The target is UPF0201 protein ENI50_01985 from Euryarchaeota, possibly a single domain of it.

Target sequence: MFSMRVKTRVYPTESEEKVKRALKNIFDIEFKMENDYIIGESEKIENLDILKEKLKNQAIRDSARSIFLKNLVEKKLKFNLNKQAAFVGVVNFLEESKLGVIEVEIESDNVMKIVDLIAPSTLQNEHF

Starting nanobody, numbered sequentially along the chain: QVQLQESGGGLVQAGGSLKLSCTASGLTFIFYTMGWFRQIARKKREFVASIGVIDPKINYLDSVKGRFIISRDDAKNTLYLQMNSLKPEDTAVYYCAAGGVLKTGSGVEDYDYWGQGTQVTVSS

Predicted complex (target, then binder):
């Protein structure tokens, strides 16, 4: 079992189109406007592929892994992303911002495997 | 803590030039549209210029277009305003401002962080 939910508020001074683009830069899933929020949901693990590749290309897999391990509770992984960073195609973690955040929740029967998939350790203890 | 700090203001003769700087700390500069506003005593803050991030769109107040040049140095987290052909009516406190790239407009409400301001005085 795998599910993910991505949610962010669209503030009155923000462009709905730009907020959707920011979300699509990180998560290639369908997003819909519900009241003043944009919400996307998926049961497909491959919809984490963009996030995985960005963590690798930005050389932040070890710091992301540390954040993920700290935010694991039972079968759930929760973390927040910077909305402005996402618009410029950058993954940037933060807990809160007066400009809002992208809220990400992942649930899995084996959530540790999800962490290993998207943020594998770069410390290689090969052949020991 | 986000901080925007303006510098470069002062007294100048009409027709002269000044270059304002604004150094940002506590934010990642490339996530923000940067702008300059000015405030003449007893009036509302007035948009002067803005510069975006990617394929940067630059906007100017009509009355300064052709005289003022906005620029940014993302490596130094610094915003600039080159002010040429200054007129007495350009006398104001000039403010640096930062707004998230997701904003739709160029009004005061579209900017989330503000500097303390620097005085520019243009004498006749």
């Amino acid at each position: 079992m795998f599910s993910m939910r991505v949610k962010t508020r669209v503030y009155p001074t923000e462009s709905e189109e730009k907020v959707k683009r920011a979300l699509k830069n990180i998560f290639d899933i369908e997003f819909k406007m519900e009241n003043d929020y944009i919400i996307g949901e998926s049961e497909k693990i491959e919809n984490l592929d963009i996030l995985k590749e960005k963590l690798k290309n930005q050389a932040i897999r070890d710091s992301a892994r540390s954040i993920f391990l700290k935010n694991l509770v039972e079968k759930k992984l929760k973390f927040n992303l910077n909305k402005q960073a996402a618009f410029v195609g950058v993954v940037n973690f933060l807990e809160e911002s007066k400009l809002g955040v992208i809220e990400v929740e992942i649930e899995s029967d084996n959530v540790m495997k999800i962490v290993d998939l998207i943020a594998p350790s770069t410390l290689q203890n090969e052949h020991f | 803590q986000v901080q925007l700090q303006e510098s470069g203001g002062g007294l100048v003769q009409a027709g002269g030039s000044l270059k304002l700087s604004c150094t940002a700390s506590g934010l990642t500069f490339i996530f923000y549209t940067m702008g300059w506003f000015r405030q003449i005593a007893r009036k509302k803050r007035e948009f002067v210029a803005s510069i975006g991030v990617i394929d940067p769109k630059i906007n100017y107040l009509d009355s300064v277009k052709g005289r003022f040049i906005i620029s940014r140095d993302d490596a130094k987290n610094t915003l600039y305003l080159q002010m040429n052909s200054l007129k007495p009516e350009d006398t104001a406190v000039y403010y640096c401002a930062a707004g998230g790239v997701l904003k739709t407009g160029s009004g005061v409400e579209d900017y989330d962080y503000w500097g303390q301001g620097t005085q520019v005085t243009v004498s006749s």

All structures and binding outcomes here are computed predictions, and none comes from an experiment.

The first mutant is L102S+T104D, in the binder's CDR3. L102 lies against target E14, K18, V19, K83 and F87 and makes a backbone hydrogen bond with S15, while T104 hydrogen-bonds to target T13 and touches E14 and S15. Predicted binding is far weaker than for the starting design, with no reliable pose. Serine probably leaves a greasy pocket unfilled, and aspartate may be repelled by E14.

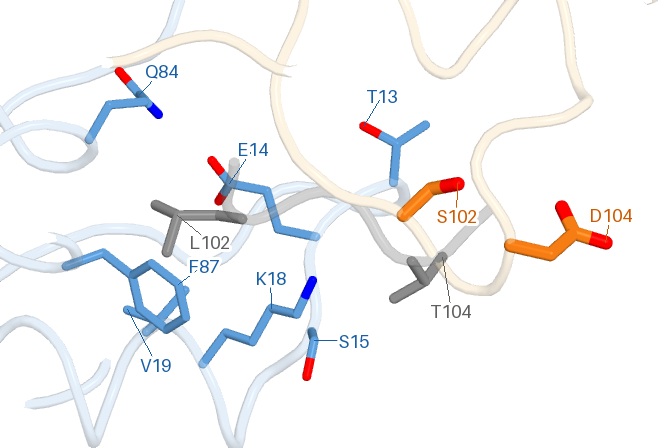
L102S+T104D laid onto the earlier pose near target T13, E14, K18 and F87, with old side chains gray, new ones orange and target residues blue. Here and below, any dashes link polar atoms that lie close in one sampled model; the discussion ignores those that don't recur across predictions.

L102G+K103G removes the same leucine side chain along with that of K103, which hydrogen-bonds to target T13 and, through its backbone, to K18. The result is much weaker predicted binding. The model cannot place this mutant with confidence, perhaps because two glycines both give up contacts and loosen the loop.

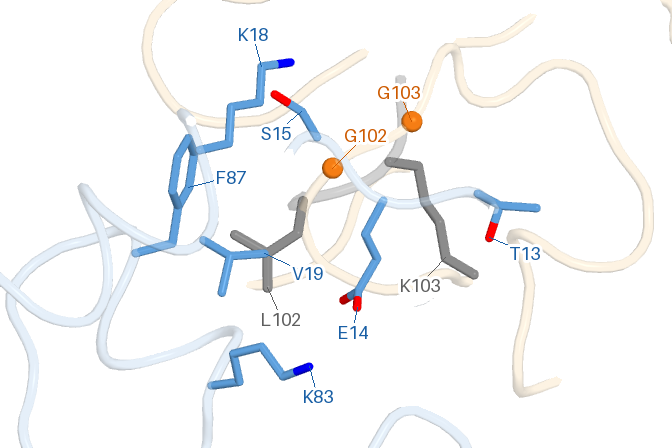
L102G+K103G near target T13, K18, V19 and F87.

T104K replaces the threonine that runs along target T13, E14 and S15. Predicted binding is stronger, and this mutant becomes the current lead. The lysine keeps the backbone pairing with T13, lies along the same stretch and hydrogen-bonds to the backbone of target P12. Its reach, and perhaps its positive charge near E14, may explain the gain.

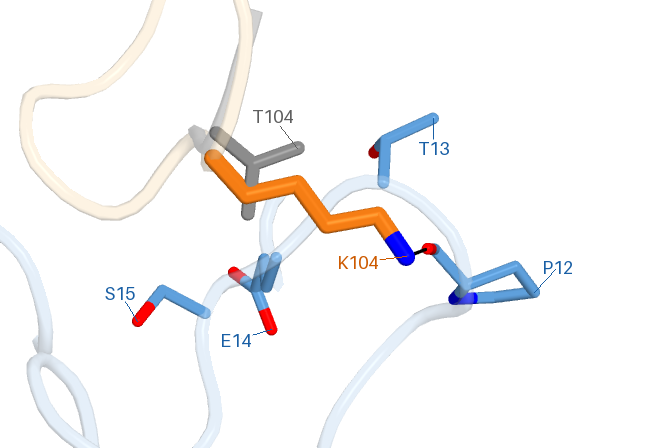
T104K beside target P12, T13, E14 and S15.

In CDR1, I30A+F31I changes an isoleucine that only grazes target V88 and a phenylalanine resting on target N82, Q84, A85 and V88. Against the current lead, predicted binding is far weaker, and no dependable pose emerges. Losing the broad ring is the likelier cause, though the two edits are not separated.

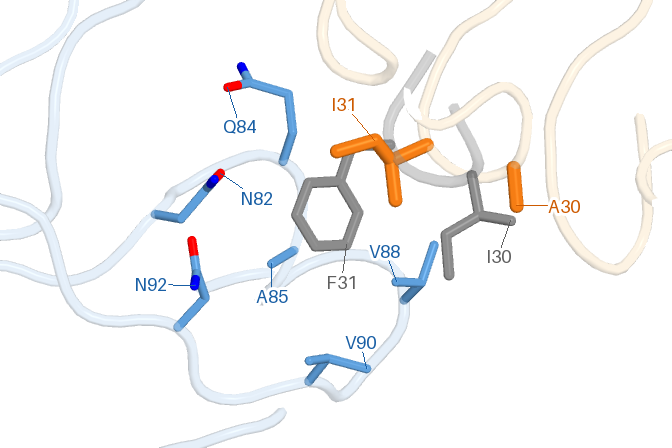
I30A+F31I near target N82, Q84, A85 and V88.

L102W enlarges the residue in the pocket lined by target K18, V19, K83 and F87. This leaves predicted binding much weaker and the pose uncertain. Tryptophan's double ring is probably too bulky for the space.

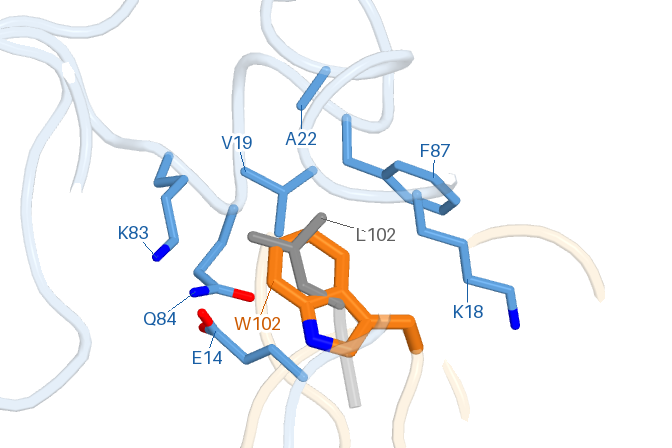
L102W among target K18, V19, A22, K83 and F87.

Y32H+V101R alters a CDR1 tyrosine that contacts target L99 and a CDR3 valine that touches target Q84 and F87, its backbone bonding to K18. Predicted binding turns out far weaker, without a trustworthy pose. Arginine may be too long and too positive near target K18 and K83, and histidine offers L99 less nonpolar surface.

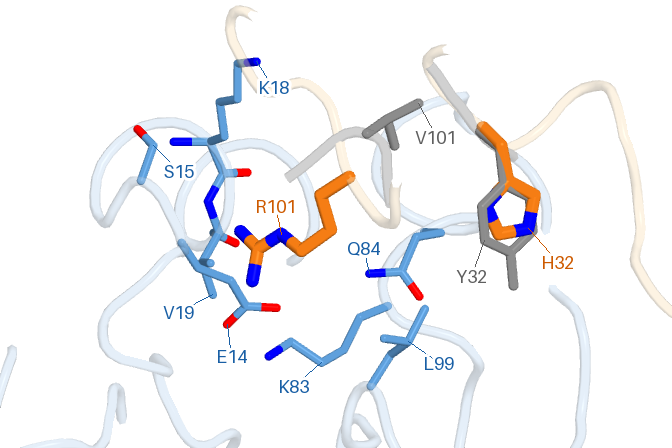
Y32H+V101R laid onto the earlier pose near target K18, K83, Q84 and L99.

With Y32N+L102N, asparagines replace the tyrosine on target L99 and the leucine between target V19 and F87. Predicted binding is again much weaker, and the binder has no settled placement. Small polar amides are likely poor partners for these hydrophobic surfaces.

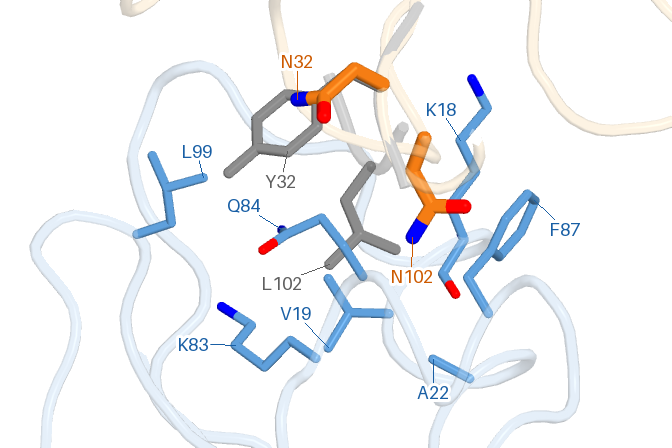
Y32N+L102N laid onto the earlier pose near target V19, F87 and L99.

L102F+D112A changes the pocket leucine and a CDR3 aspartate lying against target L99. The pair gives stronger predicted binding and becomes the current lead, keeping T104K. F102 retains the leucine's contacts and adds target A22 and Q84, while A112 touches target K98 and L99. Binder Y32 gains a hydrogen bond to target N82 and binder V53 reaches target F87, although the bonds from V101 to target K18 and from K103 to target T13 disappear. A single ring may fill the pocket better, and alanine may suit L99 better than a charge does.

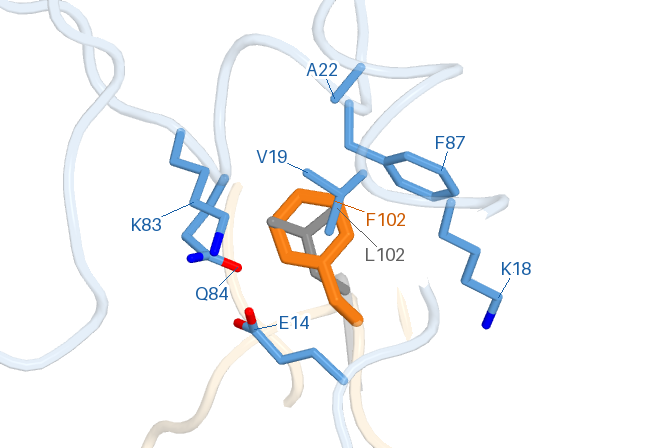
L102F among target V19, A22, Q84 and F87.

V53I+F102L lengthens a CDR2 valine that sits on target F87 and V88, and restores leucine in place of the ring that reaches target A22. Predicted binding is far weaker. I53 touches only V88 and L102 falls short of A22. Binder K104 picks up contacts with target T13 and E14, but these apparently cannot offset the reduced hydrophobic packing.

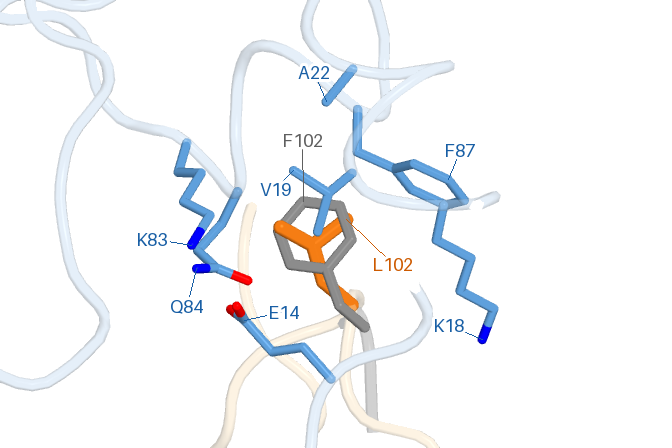
F102L among target V19, A22, K83 and F87.

Y32R+V101E puts charges at two binder positions that touch target Q84. Y32 also bonds to target N82 and covers L99, and V101 meets target F87 and bonds to Q84 through its backbone. Much weaker predicted binding follows, with no credible pose. Since V101 has now been swapped for both charges without benefit, it may need to stay nonpolar, though Y32 changes each time too.

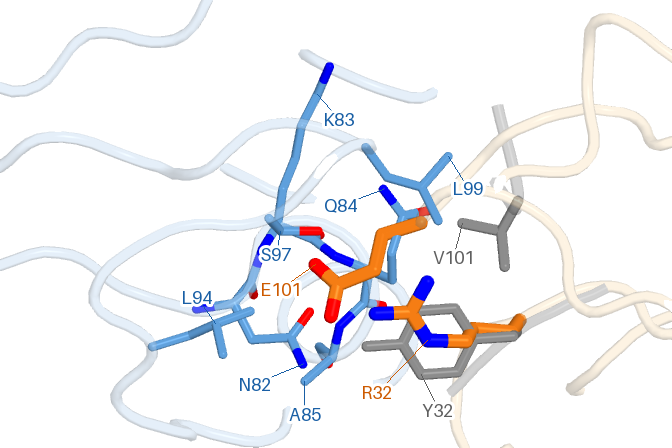
Y32R+V101E laid onto the earlier pose near target N82, K83, Q84 and L99.

F102A+Y113N replaces the pocket ring and a CDR3 tyrosine that lies on target K98 and L99 and hydrogen-bonds to the K98 backbone. For this mutant, predicted binding is far weaker and the pose unresolved. Two separate patches lose aromatic cover, and either loss could be responsible.

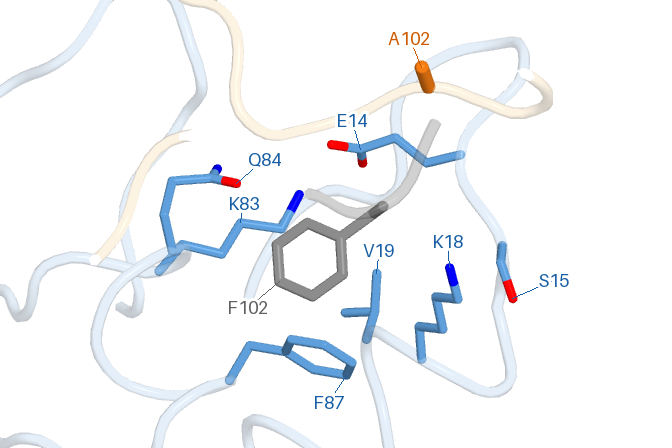
F102A laid onto the earlier pose near target K18, V19, K83 and F87.

F102L alone changes the ring that spans target V19, A22 and F87, leaving A112 in place. Predicted binding comes out much weaker. Leucine again misses A22, binder V53 loses target F87 and binder A112 loses target K98, while K104 regains target T13 and E14. This isolates the phenylalanine as important to the current lead, probably because it fills the pocket and helps seat the other contacts.

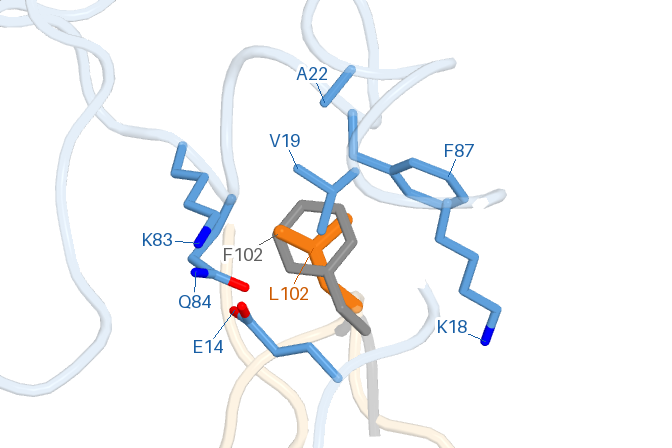
F102L beside target K18, V19, A22 and F87.

F102S puts a small hydroxyl side chain where the ring meets target V19, A22 and F87. Predicted binding is far weaker, and no convincing pose is found. The backbone could in principle still bond to target S15, so the side chain's hydrophobic bulk seems to be what matters.

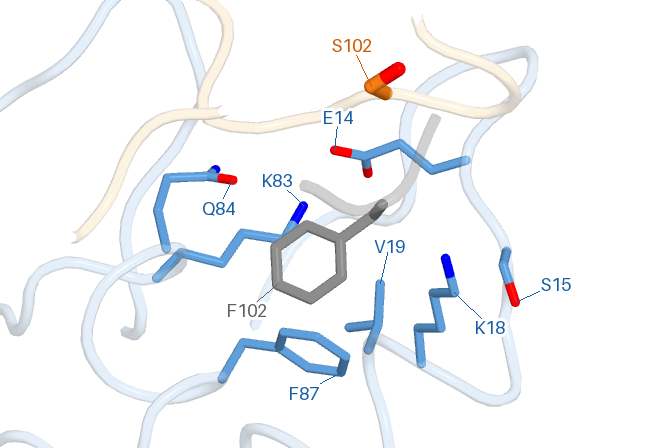
F102S laid onto the earlier pose near target S15, V19 and F87.

I30R+G100S changes two lightly engaged binder residues: I30 brushes target V88, and G100 in CDR3 skims target Q84 and L99. Here predicted binding is stronger, so both edits join the current lead. S100 hydrogen-bonds to target E14, whereas R30 only grazes target V88 and V90. A small donor beside a carboxylate is a plausible source of the gain, but neither edit is tested alone.

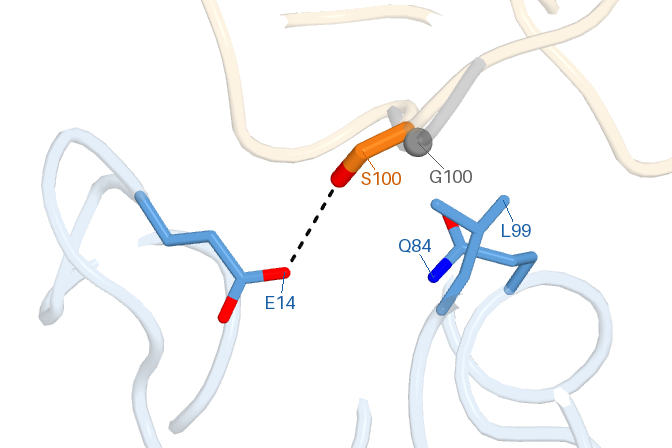
G100S near target E14, Q84 and L99.

F102V+Y113F shrinks the pocket residue and removes the hydroxyl from Y113, which now bonds to target S97 while resting on K98 and L99. The outcome is far weaker predicted binding with an uncertain pose. Valine is presumably too short for a pocket that even leucine underfills, so the value of the hydroxyl remains unknown.

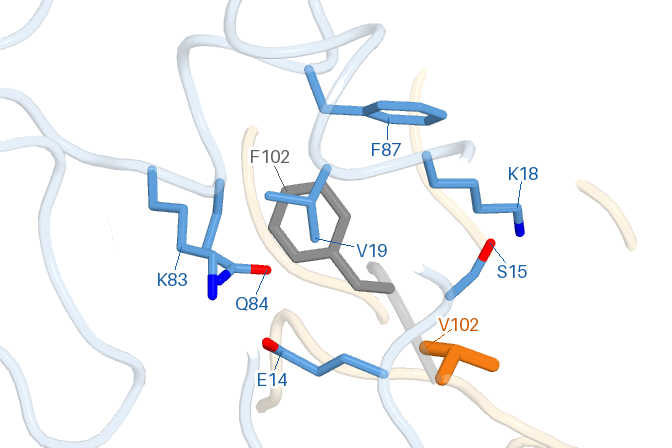
F102V laid onto the earlier pose near target K18, V19, K83 and F87.

S100A+D110L replaces the serine bonded to target E14 and a CDR3 aspartate at the fringe of target T13. Predicted binding is much weaker. A100 makes only glancing contacts, and L110 settles against T13. Binder K104 gains target T13 and E14, but binder V53 loses target F87 and K103 loses E14. The result fits a useful serine hydrogen bond, although D110L could also be responsible.

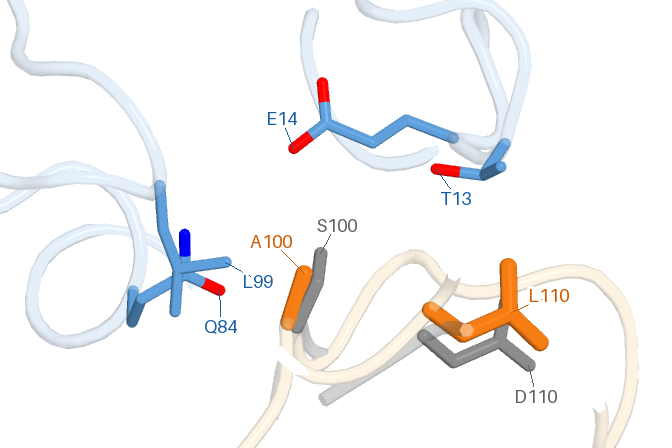
S100A+D110L near target T13, E14, Q84 and L99.

V53L+K103N edits the valine on target F87 and V88 and the lysine lying against target E14. Predicted binding is weaker, by less than in the other setbacks. L53 hardly reaches V88, and binder I54 shifts from V88 to target K18. N103 bonds to target T13, and binder S100 adds a bond to target Q84. These gains may not repay the disturbed CDR2 packing or the loss of a positive charge near E14.

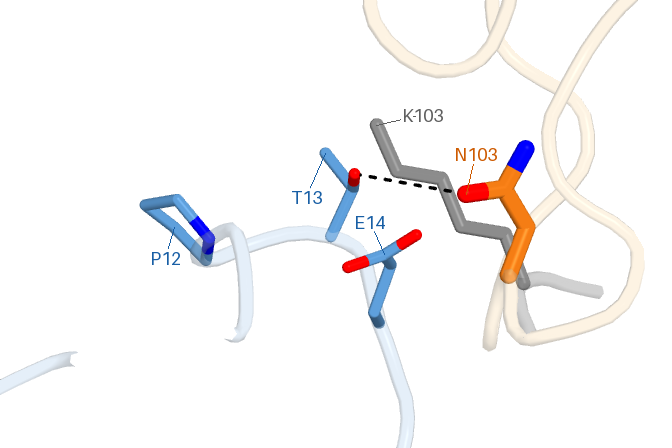
K103N beside target P12, T13 and E14.

V101Q+F102M changes the valine against target Q84 and F87 and the neighboring ring that reaches target A22. Predicted binding is far weaker, and the model offers no firm pose. Glutamine brings polarity to F87, and flexible methionine may not reproduce the flat ring's fit.

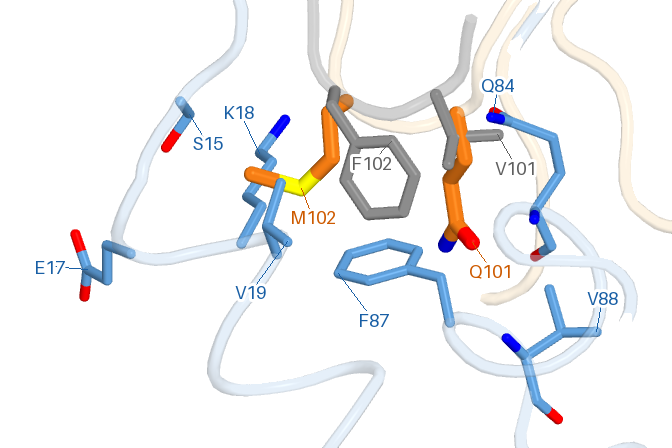
V101Q+F102M laid onto the earlier pose near target K18, V19, Q84 and F87.

The best design overall carries I30R+G100S+L102F+T104K+D112A. Its predicted binding is far stronger than that of the starting nanobody, and its interface is modelled with confidence.

Final sequence: QVQLQESGGGLVQAGGSLKLSCTASGLTFRFYTMGWFRQIARKKREFVASIGVIDPKINYLDSVKGRFIISRDDAKNTLYLQMNSLKPEDTAVYYCAAGSVFKKGSGVEDYAYWGQGTQVTVSS

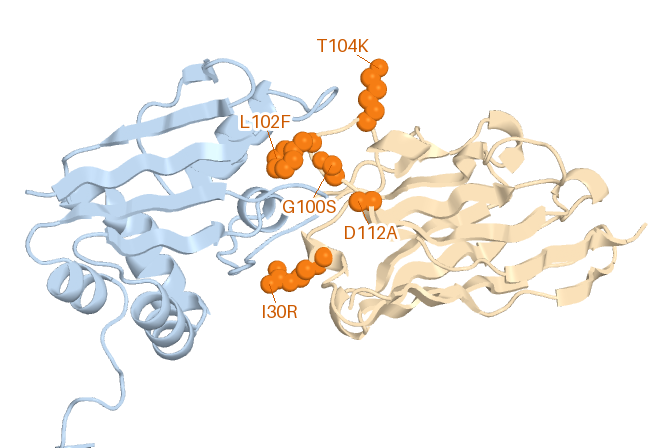
The final complex, with the target pale blue, the binder pale orange and side chains that differ from the start as orange spheres.

Most clearly, the predictions favor phenylalanine at binder position 102, filling the pocket formed by target E14, K18, V19, A22, K83, Q84 and F87 while its backbone bonds to S15. Leucine gives weaker predicted binding, and both serine and tryptophan lose the pose.

Around that anchor, mostly on the evidence of paired edits, they favor compact nonpolar V101 and V53, with I54, against target F87 and its neighbors. Aromatic F31 covers target Q84, A85, V88, V90 and N92, and Y32 bonds to target N82. Y32, A112 and Y113 together cover target L99. Target E14 appears to suit a small donor at binder 100 and a lysine at 103. Lysine is also favored over threonine at 104, though it is not among the final model's main contacts, and the separate roles of R30 and A112 are unresolved.

The predictions argue against small, polar or oversized residues at 102. More tentatively, they disfavor charged or polar residues at 101, longer side chains at 53, and removing the rings at 31, 32 and 113.